Interviewer: What is the target?

Designer: A rhodanese domain-containing protein from a sordariomycete fungus, possibly just one domain of it. The design is a helical minibinder of 65 residues.

Interviewer: Here are the starting sequences.

Target: MDNKPEWWTTVPAPKAKCPGISADELMKMFDDMDIKPAPRQFLLVDVRRNDWEGGTIITSLNLPAQSFYQSRKTLLDLCDRASIKQVIFYCGSSSGRGPRCAGWLQDYIDDISKIGRKTDLKVLVLEGGIKKWVKDFKGSMIEGFEEKYWQQFK

Binder: GSSSSIKEFQEEFKERFEELGPDEDIRYFAQLLFNQMDNKKASERKSEFFLSLKMALEELIKEEQ

Co-folded model of the target and the binder:
């Protein structure tokens, strides 16, 4: 029986493996912003498709993984123009969609470096995704938090 | 909020993205960001940050013309 291929098989597989950032490290970055007024230098990207139910970490851009591959240049250019130094991808558990999108962006960065474009953007993955965040911090720093939604994931 | 209108938006975005050429990606990206800024549940903190992102994106749009 023919199985329909998963949506990511229509684009190249990512080669890069991006480093992680822990939920504790990200919470500290939010705390530091509140203590030390400075321009915001990180961007969170929630790559869940129809499943940002239960909420999303505050100030996340939702950019579904299914549409991300062709937007790599636009996101990089945006980060450069907005002086973003870190972009942090996540999904539910950051074991699939999050690392995949981060890898695609890093592959693009690596490709354009070969033709002379340099960037200091760090591409990171939030370890454990939003599930780990809720496990550690419950609804803290989550827009649209719905506690009952998260009860299914203990 | 209406989960059906969220699904309709995400499906329309997917469909449009698959049909768009590279030059139109910036405009569709801008629509996505603007819609997320206008979400009634968005915090003032998100709205302020995304305004700076919108300004940066508008500069990119001008350069592509």
């Amino acid at each position: 029986m023919d199985n329909k291929p998963e949506w990511w098989t229509t684009v190249p597989a990512p080669k890069a493996k991006c480093p992680g950032i822990s939920a504790d490290e990200l919470m500290k970055m939010f705390d530091d912003m509140d203590i030390k007024p400075a321009p915001r230098q990180f961007l969170l990207v929630d790559v869940r498709r129809n499943d940002w139910e239960g909420g999303t970490i505050i100030t996340s851009l939702n950019l579904p993984a299914q549409s991300f591959y062709q937007s790599r240049k636009t996101l990089l250019d945006l980060c450069d123009r907005a002086s973003i130094k870190q972009v942090i991808f996540y999904c539910g558990s950051s074991s699939g969609r999050g690392p995949r999108c981060a890898g695609w962006l890093q592959d693009y960065i690596d490709d354009i470096s070969k033709i002379g474009r340099k960037t200091d953007l760090k591409v990171l993955v939030l370890e454990g995704g939003i599930k780990k965040w809720v496990k550690d911090f419950k609804g803290s720093m989550i827009e649209g938090f719905e506690e009952k939604y998260w009860q299914q994931f203990k | 909020g209406s989960s059906s209108s969220i699904k309709e938006f995400q499906e329309e975005f997917k469909e449009r993205f698959e049909e768009l050429g590279p030059d139109e990606d910036i405009r569709y990206f801008a629509q996505l960001l603007f819609n997320q800024m206008d979400n009634k549940k968005a915090s003032e903190r998100k709205s302020e940050f995304f305004l700076s992102l919108k300004m940066a994106l508008e500069e990119l749009i001008k350069e592509e013309q």

Where does the binder sit?

Designer: Against a target helix running from Gln70 to Ala82, and the strands and loops beside it. The target's Leu43, Leu63, Leu78 and Ile84 offer nonpolar surface, with charged Arg40, Arg81 and Glu143 nearby. Every structure and outcome here is computed, not measured. Each round changes the parent, meaning the best binder so far.

Interviewer: We begin with Leu57→Gln. What does that leucine do?

Designer: It lies in the binder's fourth helix, against the target's Leu78. The swap scores far below the parent, and no reliable pose emerges. A polar amide is probably a poor partner for that hydrocarbon surface.

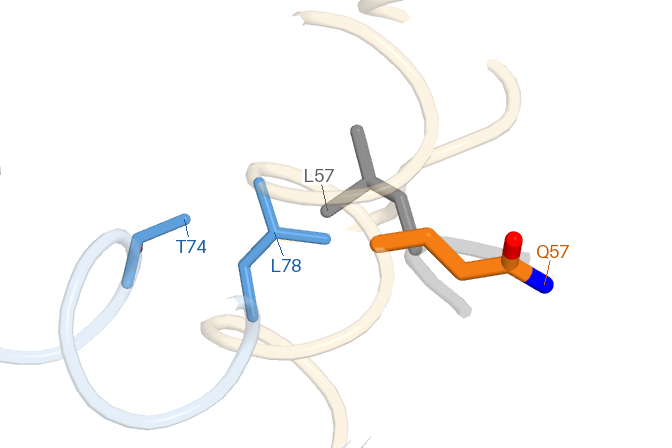
Leu57→Gln near the target's Thr74 and Leu78, with the old side chain gray, the new one orange and target residues blue. Here and below, any dashes link polar atoms that lie close in one sampled model; the text goes by what most predictions agree on, which may be fewer bonds.

Interviewer: What about Phe17→Thr, Ala42→Trp and Ala56→Trp together?

Designer: Phe17, in the first helix, rests on the target's Gln70. Ala42 has no lasting contact, and Ala56 fits against the target's Arg81 and Ala82. The trio is predicted to destabilize the complex severely, leaving its arrangement uncertain. Tryptophan may be too large for position 56, though losing the ring at 17 could also matter.

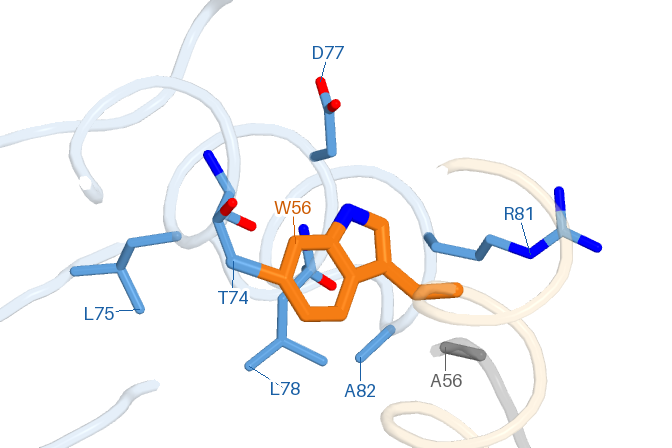
Ala56→Trp beside the target's Leu78, Arg81 and Ala82.

Interviewer: And Ser52→Arg?

Designer: Ser52, in the fourth helix, makes no consistent contact. Arginine is predicted to boost binding greatly, and this becomes the parent. It hydrogen-bonds to the backbone of the target's Arg40 and Ala82 and leans on Ala82. The binder shifts, bringing its Phe9 to the target's Trp7 and its Lys40 to the target's Glu143. Arginine's long reach and multiple donors likely bridge a gap that serine cannot.

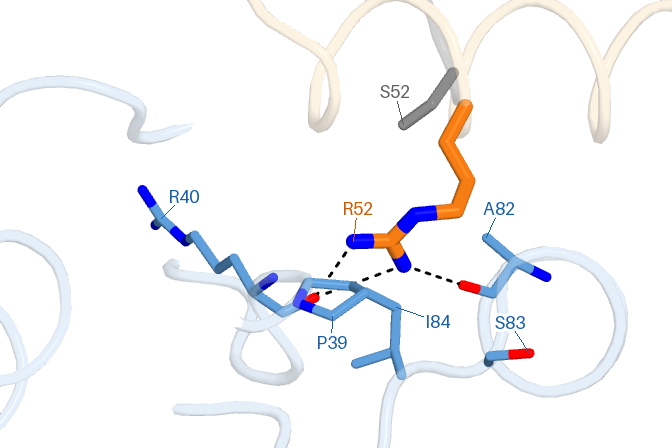
Ser52→Arg with the target's Arg40, Ala82 and Ile84.

Interviewer: How does Phe13→Tyr fare?

Designer: Phe13, in the first helix, touches the target's Val11 and Gln70. The swap is predicted to be neutral, so the parent stays. Tyrosine finds no regular partner, and as the binder moves, its Phe9 and Phe17 lose contacts too. That suggests these first-helix contacts contribute little.

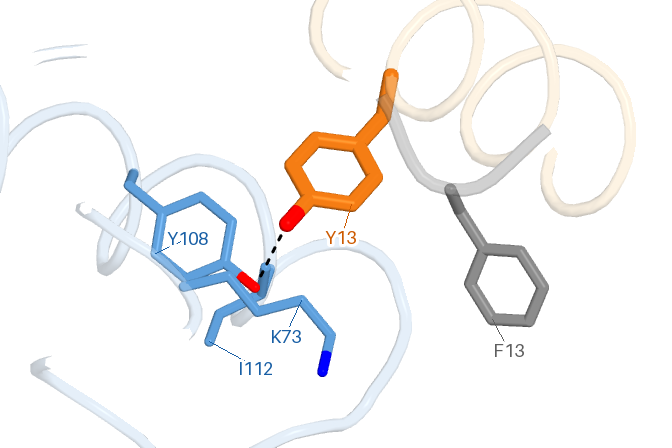
Phe13→Tyr with the target's Lys73, Tyr108 and Ile112.

Interviewer: Next come Pro22→Gln, Phe49→Tyr and Leu60→Met.

Designer: Pro22 is in a loop, free of the target. In the fourth helix, Phe49 sits against the target's Arg40, Phe42, Leu43 and Ile84, and Leu60 against its Asp77 and Leu78. The combination scores above the parent, and all three swaps carry forward.

Tyr49 keeps most of the ring's packing and hydrogen-bonds to the backbone of the target's Phe42. Flexible Met60 also reaches the target's Thr74 and Arg81, while Gln22 grazes its Gln70. The binder's Glu24 and Glu48 gain contacts too. The new bond and broader packing may both help, but no single swap can be credited.

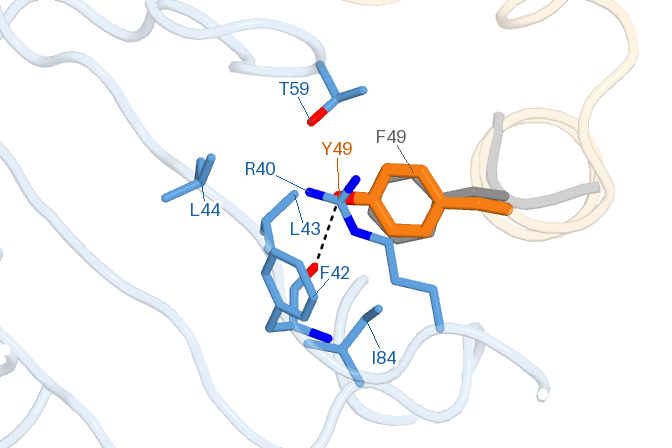
Phe49→Tyr among the target's Arg40, Phe42, Leu43 and Ile84.

Interviewer: What happens with Arg45→Ile?

Designer: Arg45, in the third helix, pairs with the target's Asp34 in the starting design but has no stable partner in this parent. The variant is inferior by the score. Isoleucine finds no partner either, and the binder's Glu44 leaves the target's Thr59. The contacts don't really explain the drop.

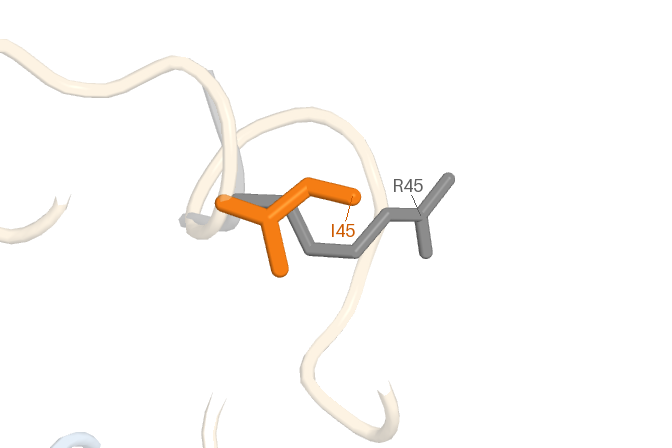
Arg45→Ile, with no target residue near enough to draw.

Interviewer: And Ile26→Leu?

Designer: Ile26, in the second helix, only brushes the target's Thr74. The result scores level with the parent and is not adopted. Leucine brushes the same residue, so the two similar side chains seem interchangeable here.

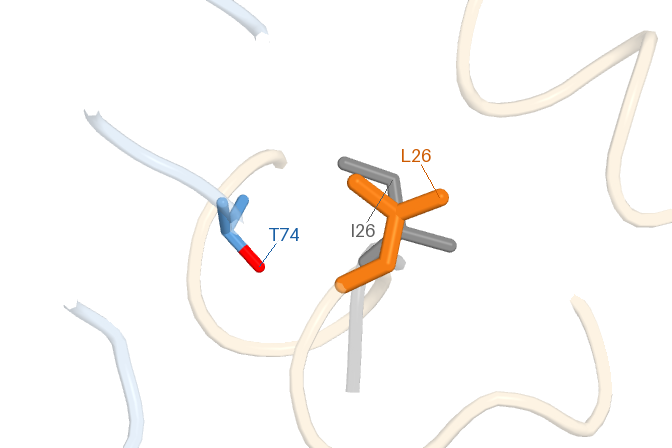
Ile26→Leu beside the target's Thr74.

Interviewer: Now take Gln10→Arg, Phe13→Tyr and Ile26→Tyr.

Designer: Gln10 has no lasting contact, Phe13 now lies on the target's Gln66 and Ser67, and Ile26 skims its Thr74. Together the swaps are predicted to diminish binding. Arg10 reaches the target's Trp52 and Tyr26 presses on its Thr74, but Tyr13 is disengaged, and the binder's Phe29 slips off the target's Leu75. The new contacts may come at the cost of a better overall fit.

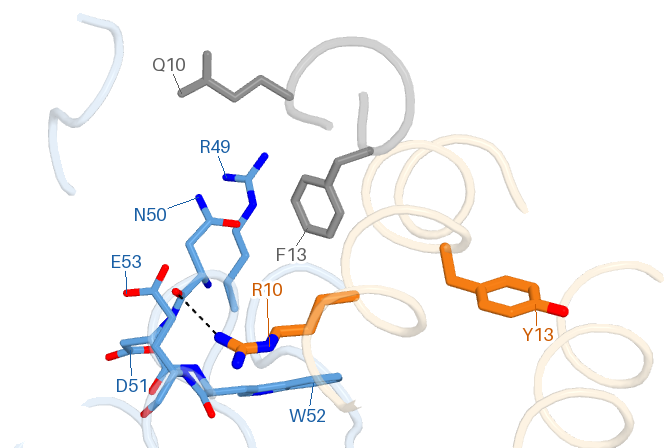
Phe13→Tyr and Gln10→Arg with the target's Arg49, Trp52 and Glu53.

Interviewer: What of Gly1→Met, Ser3→Phe and Lys46→Glu?

Designer: The first two are at the binder's N-terminus and Lys46 is in its third helix; none holds the target in this parent. The set is predicted to be strongly deleterious. Met1 and Phe3 stay unengaged, while Glu46 forms a salt bridge with the target's Arg40 and touches its Thr59. The binder shifts, and its Glu24, Phe29 and Glu44 lose contacts. A new salt bridge apparently cannot offset the rearrangement.

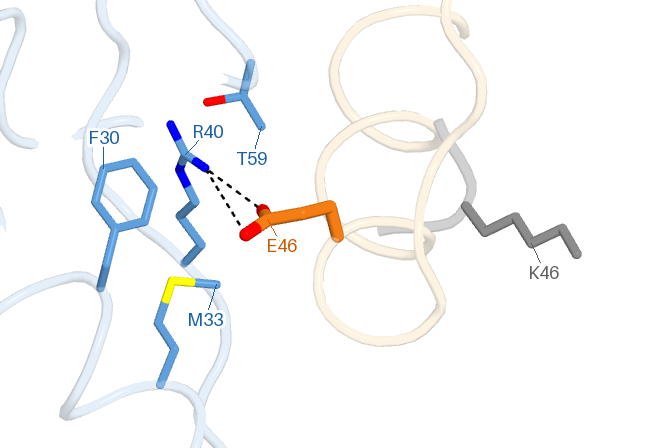
Lys46→Glu near the target's Phe30, Arg40 and Thr59.

Interviewer: Then Phe29→His, Glu44→Gly and Tyr49→Phe?

Designer: Phe29, in the second helix, covers the target's Leu63, Ser71, Thr74 and Leu75. Glu44 touches the target's Thr59, near the like-charged Glu143, and Tyr49 has its backbone hydrogen bond. This variant scores far below the parent. His29 bonds to the target's Ser71 but leaves both leucines, Gly44 touches nothing, and Phe49 packs without the bond. Lost nonpolar cover is one plausible cause among several.

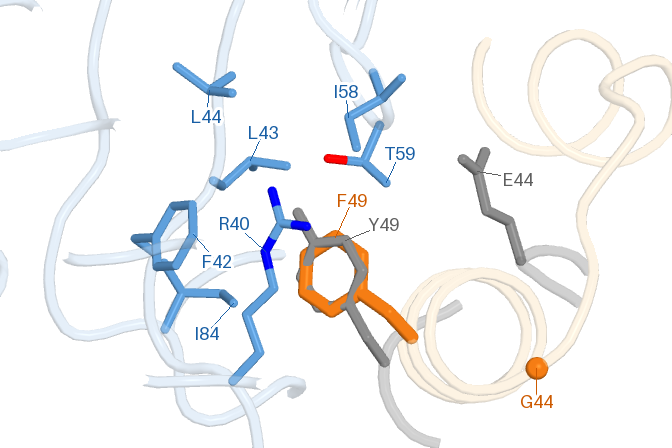
Tyr49→Phe and Glu44→Gly with the target's Phe42, Leu43, Thr59 and Ile84.

Interviewer: How about Gln22→Ile, Lys40→Ala and Glu44→Val?

Designer: Gln22 grazes the target's Gln70, and Glu44 rests on its Thr59. The binder's Lys40, in a loop, forms a salt bridge with the target's Glu143 and hydrogen-bonds to its Ser60 backbone. A large loss of binding is predicted. Ile22 and Val44 are disengaged, Ala40 hardly reaches the target's Glu143, and the binder moves. Removing lysine's charge and reach is a likely contributor.

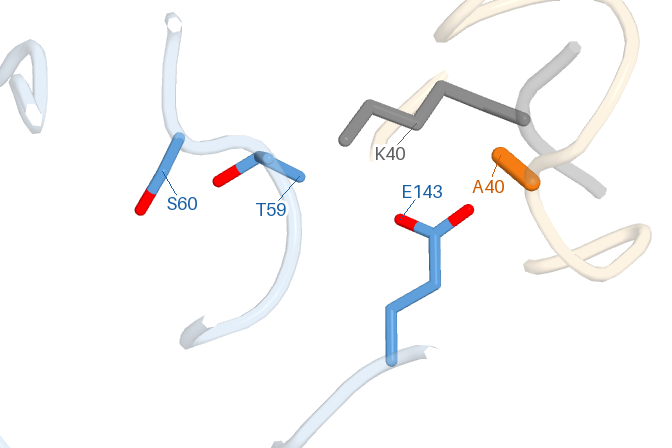
Lys40→Ala beside the target's Thr59, Ser60 and Glu143.

Interviewer: And Gln36→Thr alone?

Designer: Gln36, in the second helix, lies against the target's Asn62 and hydrogen-bonds to its backbone. The swap is predicted to destabilize the complex. Threonine touches the target's Leu61 instead. Although it is polar too, it is probably too short to make that bond.

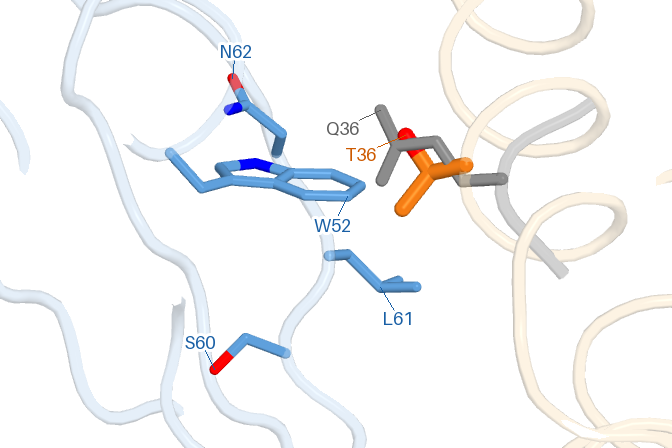
Gln36→Thr with the target's Trp52, Leu61 and Asn62.

Interviewer: What do Phe29→Tyr, Lys40→Val and Glu48→Leu do?

Designer: Phe29 covers the target's Leu63 and Leu75, and Lys40 pairs with its Glu143. Glu48, in the fourth helix, touches the target's Pro39 and bonds to its Arg40 backbone. By the score, the result is far inferior. Val40 and Leu48 lose their partners. Tyr29 bonds to the target's Ser67 backbone but, like histidine, leaves both leucines. This hints that the patch prefers a wholly nonpolar ring, though neither ring swap appears alone.

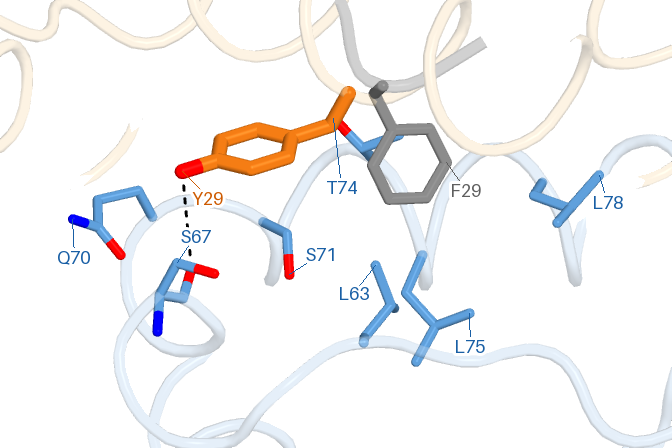
Phe29→Tyr among the target's Leu63, Ser67, Ser71 and Leu75.

Interviewer: Next are Leu20→Phe, Glu24→Ala and Ala56→Asn.

Designer: Leu20 has no regular contact. Glu24, in a loop, lies along the target's Gln70, Ser71 and Thr74, hydrogen-bonding to Ser71. Ala56 nestles by the target's Arg81 and Ala82. These swaps are predicted to be highly deleterious, and the binder has no dependable placement. Crowding at 56 or stripping Glu24's side chain could be responsible.

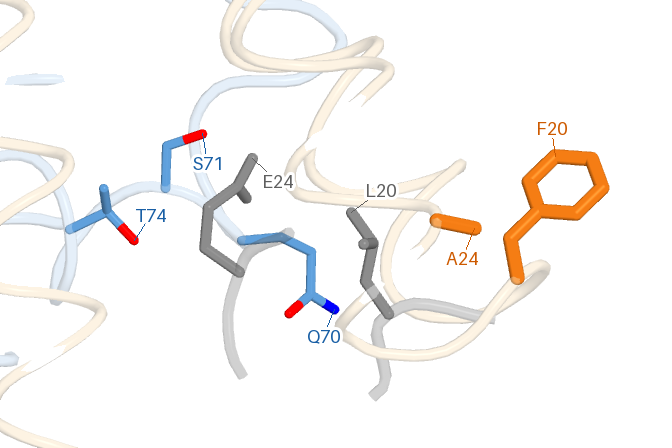
Glu24→Ala and Leu20→Phe with the target's Gln70, Ser71 and Thr74.

Interviewer: And Phe17→Trp, Ala56→Ser and Glu63→Arg?

Designer: Phe17 touches the target's Val11 and Gln70. Ala56 sits against the target's Arg81 and Ala82, and Glu63 forms a salt bridge with that arginine. The variant falls far below the parent's score, with no trustworthy pose. Turning an attractive charge pair into a repulsive one is a natural suspect, but it isn't isolated.

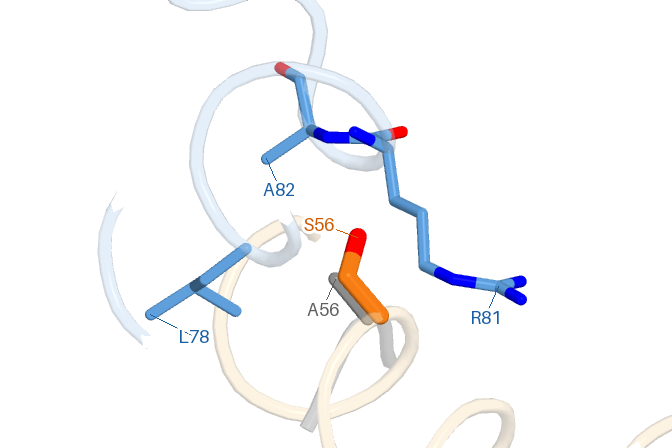
Ala56→Ser near the target's Leu78, Arg81 and Ala82.

Interviewer: What about Glu44→Lys, Tyr49→Trp and Ala56→Ser?

Designer: On the target, Glu44 touches Thr59, Tyr49 bonds to the Phe42 backbone, and Ala56 meets Arg81 and Ala82. The three are predicted to diminish binding. Lys44 makes no salt bridge with the target's Glu143, Trp49 packs without the hydrogen bond, and Ser56 keeps only the target's Arg81. Those small losses may add up. A pose does form, so Ser56 alone probably doesn't explain the previous round's collapse.

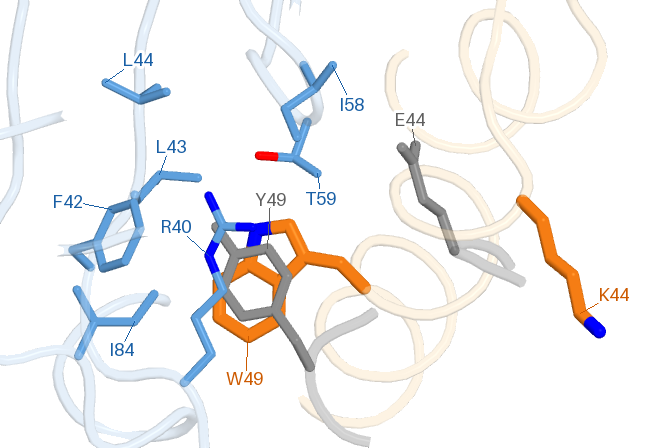
Tyr49→Trp and Glu44→Lys with the target's Arg40, Phe42, Thr59 and Ile84.

Interviewer: How do Phe9→Asp, Gly21→Thr and Arg52→Gly turn out?

Designer: Phe9 rests on the target's Gln66, the backbone of Gly21 bonds to its Gln70, and Arg52 links its Arg40 and Ala82 backbones. The set is predicted to destabilize the complex sharply. Asp9 and Thr21 lose contact, and Gly52 just skims the target's Ala82. Given arginine's earlier gain by itself, its removal probably explains much of this.

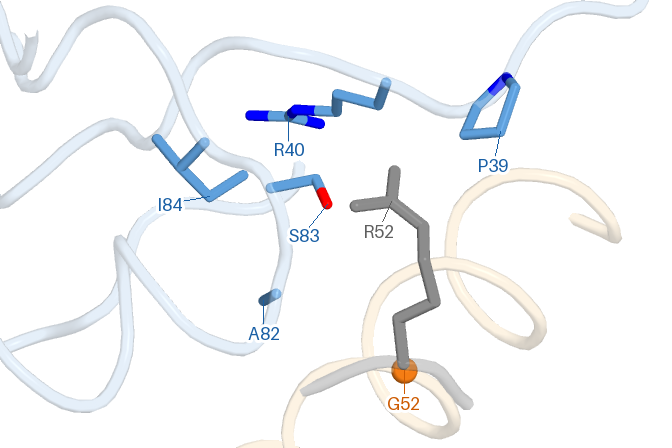
Arg52→Gly with the target's Pro39, Arg40 and Ala82.

Interviewer: And Phe13→Gly?

Designer: That removes the ring lying on the target's Gln66 and Ser67. The predicted effect is neutral, and the parent stays. Glycine makes no contact, so, as with tyrosine, this ring's packing seems dispensable. The binder's Glu24 also leaves the target's Ser71 without evident cost.

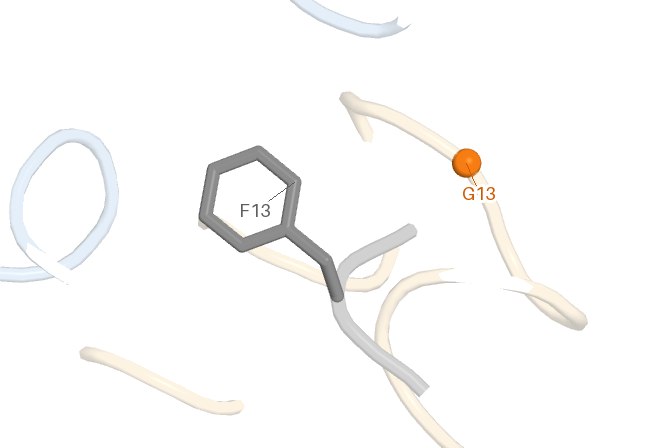
Phe13→Gly, with no target residue close enough to show.

Interviewer: What does Glu48→Leu do by itself?

Designer: Glu48 lies on the target's Pro39 and bonds to its Arg40 backbone. The swap scores below the parent. Leucine keeps neither contact, the binder shifts, and its Glu44 leaves the target's Thr59. Leucine's side chain cannot hydrogen-bond, which likely loosens the hold on this loop.

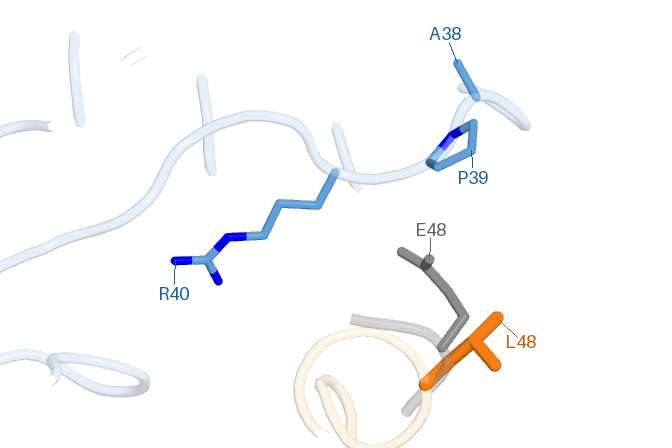
Glu48→Leu beside the target's Ala38, Pro39 and Arg40.

Interviewer: Which design is best overall?

Designer: The one carrying Ser52→Arg, Pro22→Gln, Phe49→Tyr and Leu60→Met. It scores far above the start, with a confidently predicted interface.

Final binder: GSSSSIKEFQEEFKERFEELGQDEDIRYFAQLLFNQMDNKKASERKSEYFLRLKMALEEMIKEEQ

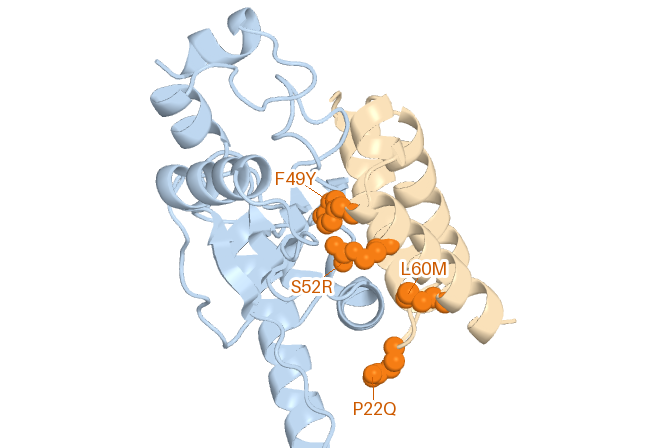
The whole final complex, with the target pale blue, the binder pale orange and side chains that differ from the start as orange spheres.

Interviewer: So what does this target want from a binder?

Designer: The predictions favor a nonpolar core surrounded by polar side chains long enough to reach the target's backbone. Single swaps support leucine at 57 against the target's Leu78, arginine at 52 bridging its Arg40 and Ala82, glutamate at 48 on its Arg40 backbone, and glutamine at 36 on its Asn62 backbone. They also favor keeping Arg45, for unclear reasons.

Grouped swaps point more tentatively to Phe29 over the target's Leu63 and Leu75, Tyr49 bonding to its Phe42, Met60 along its helix, and a small alanine at 56. They also suggest keeping Lys40 opposite the target's Glu143 and Glu63 opposite its Arg81. Binder position 13 looks tolerant, and 26 accepts leucine.

The predictions argue against putting polar groups on the leucine patches, shortening the backbone-bonding side chains, crowding position 56, or gaining a contact at the cost of the overall fit.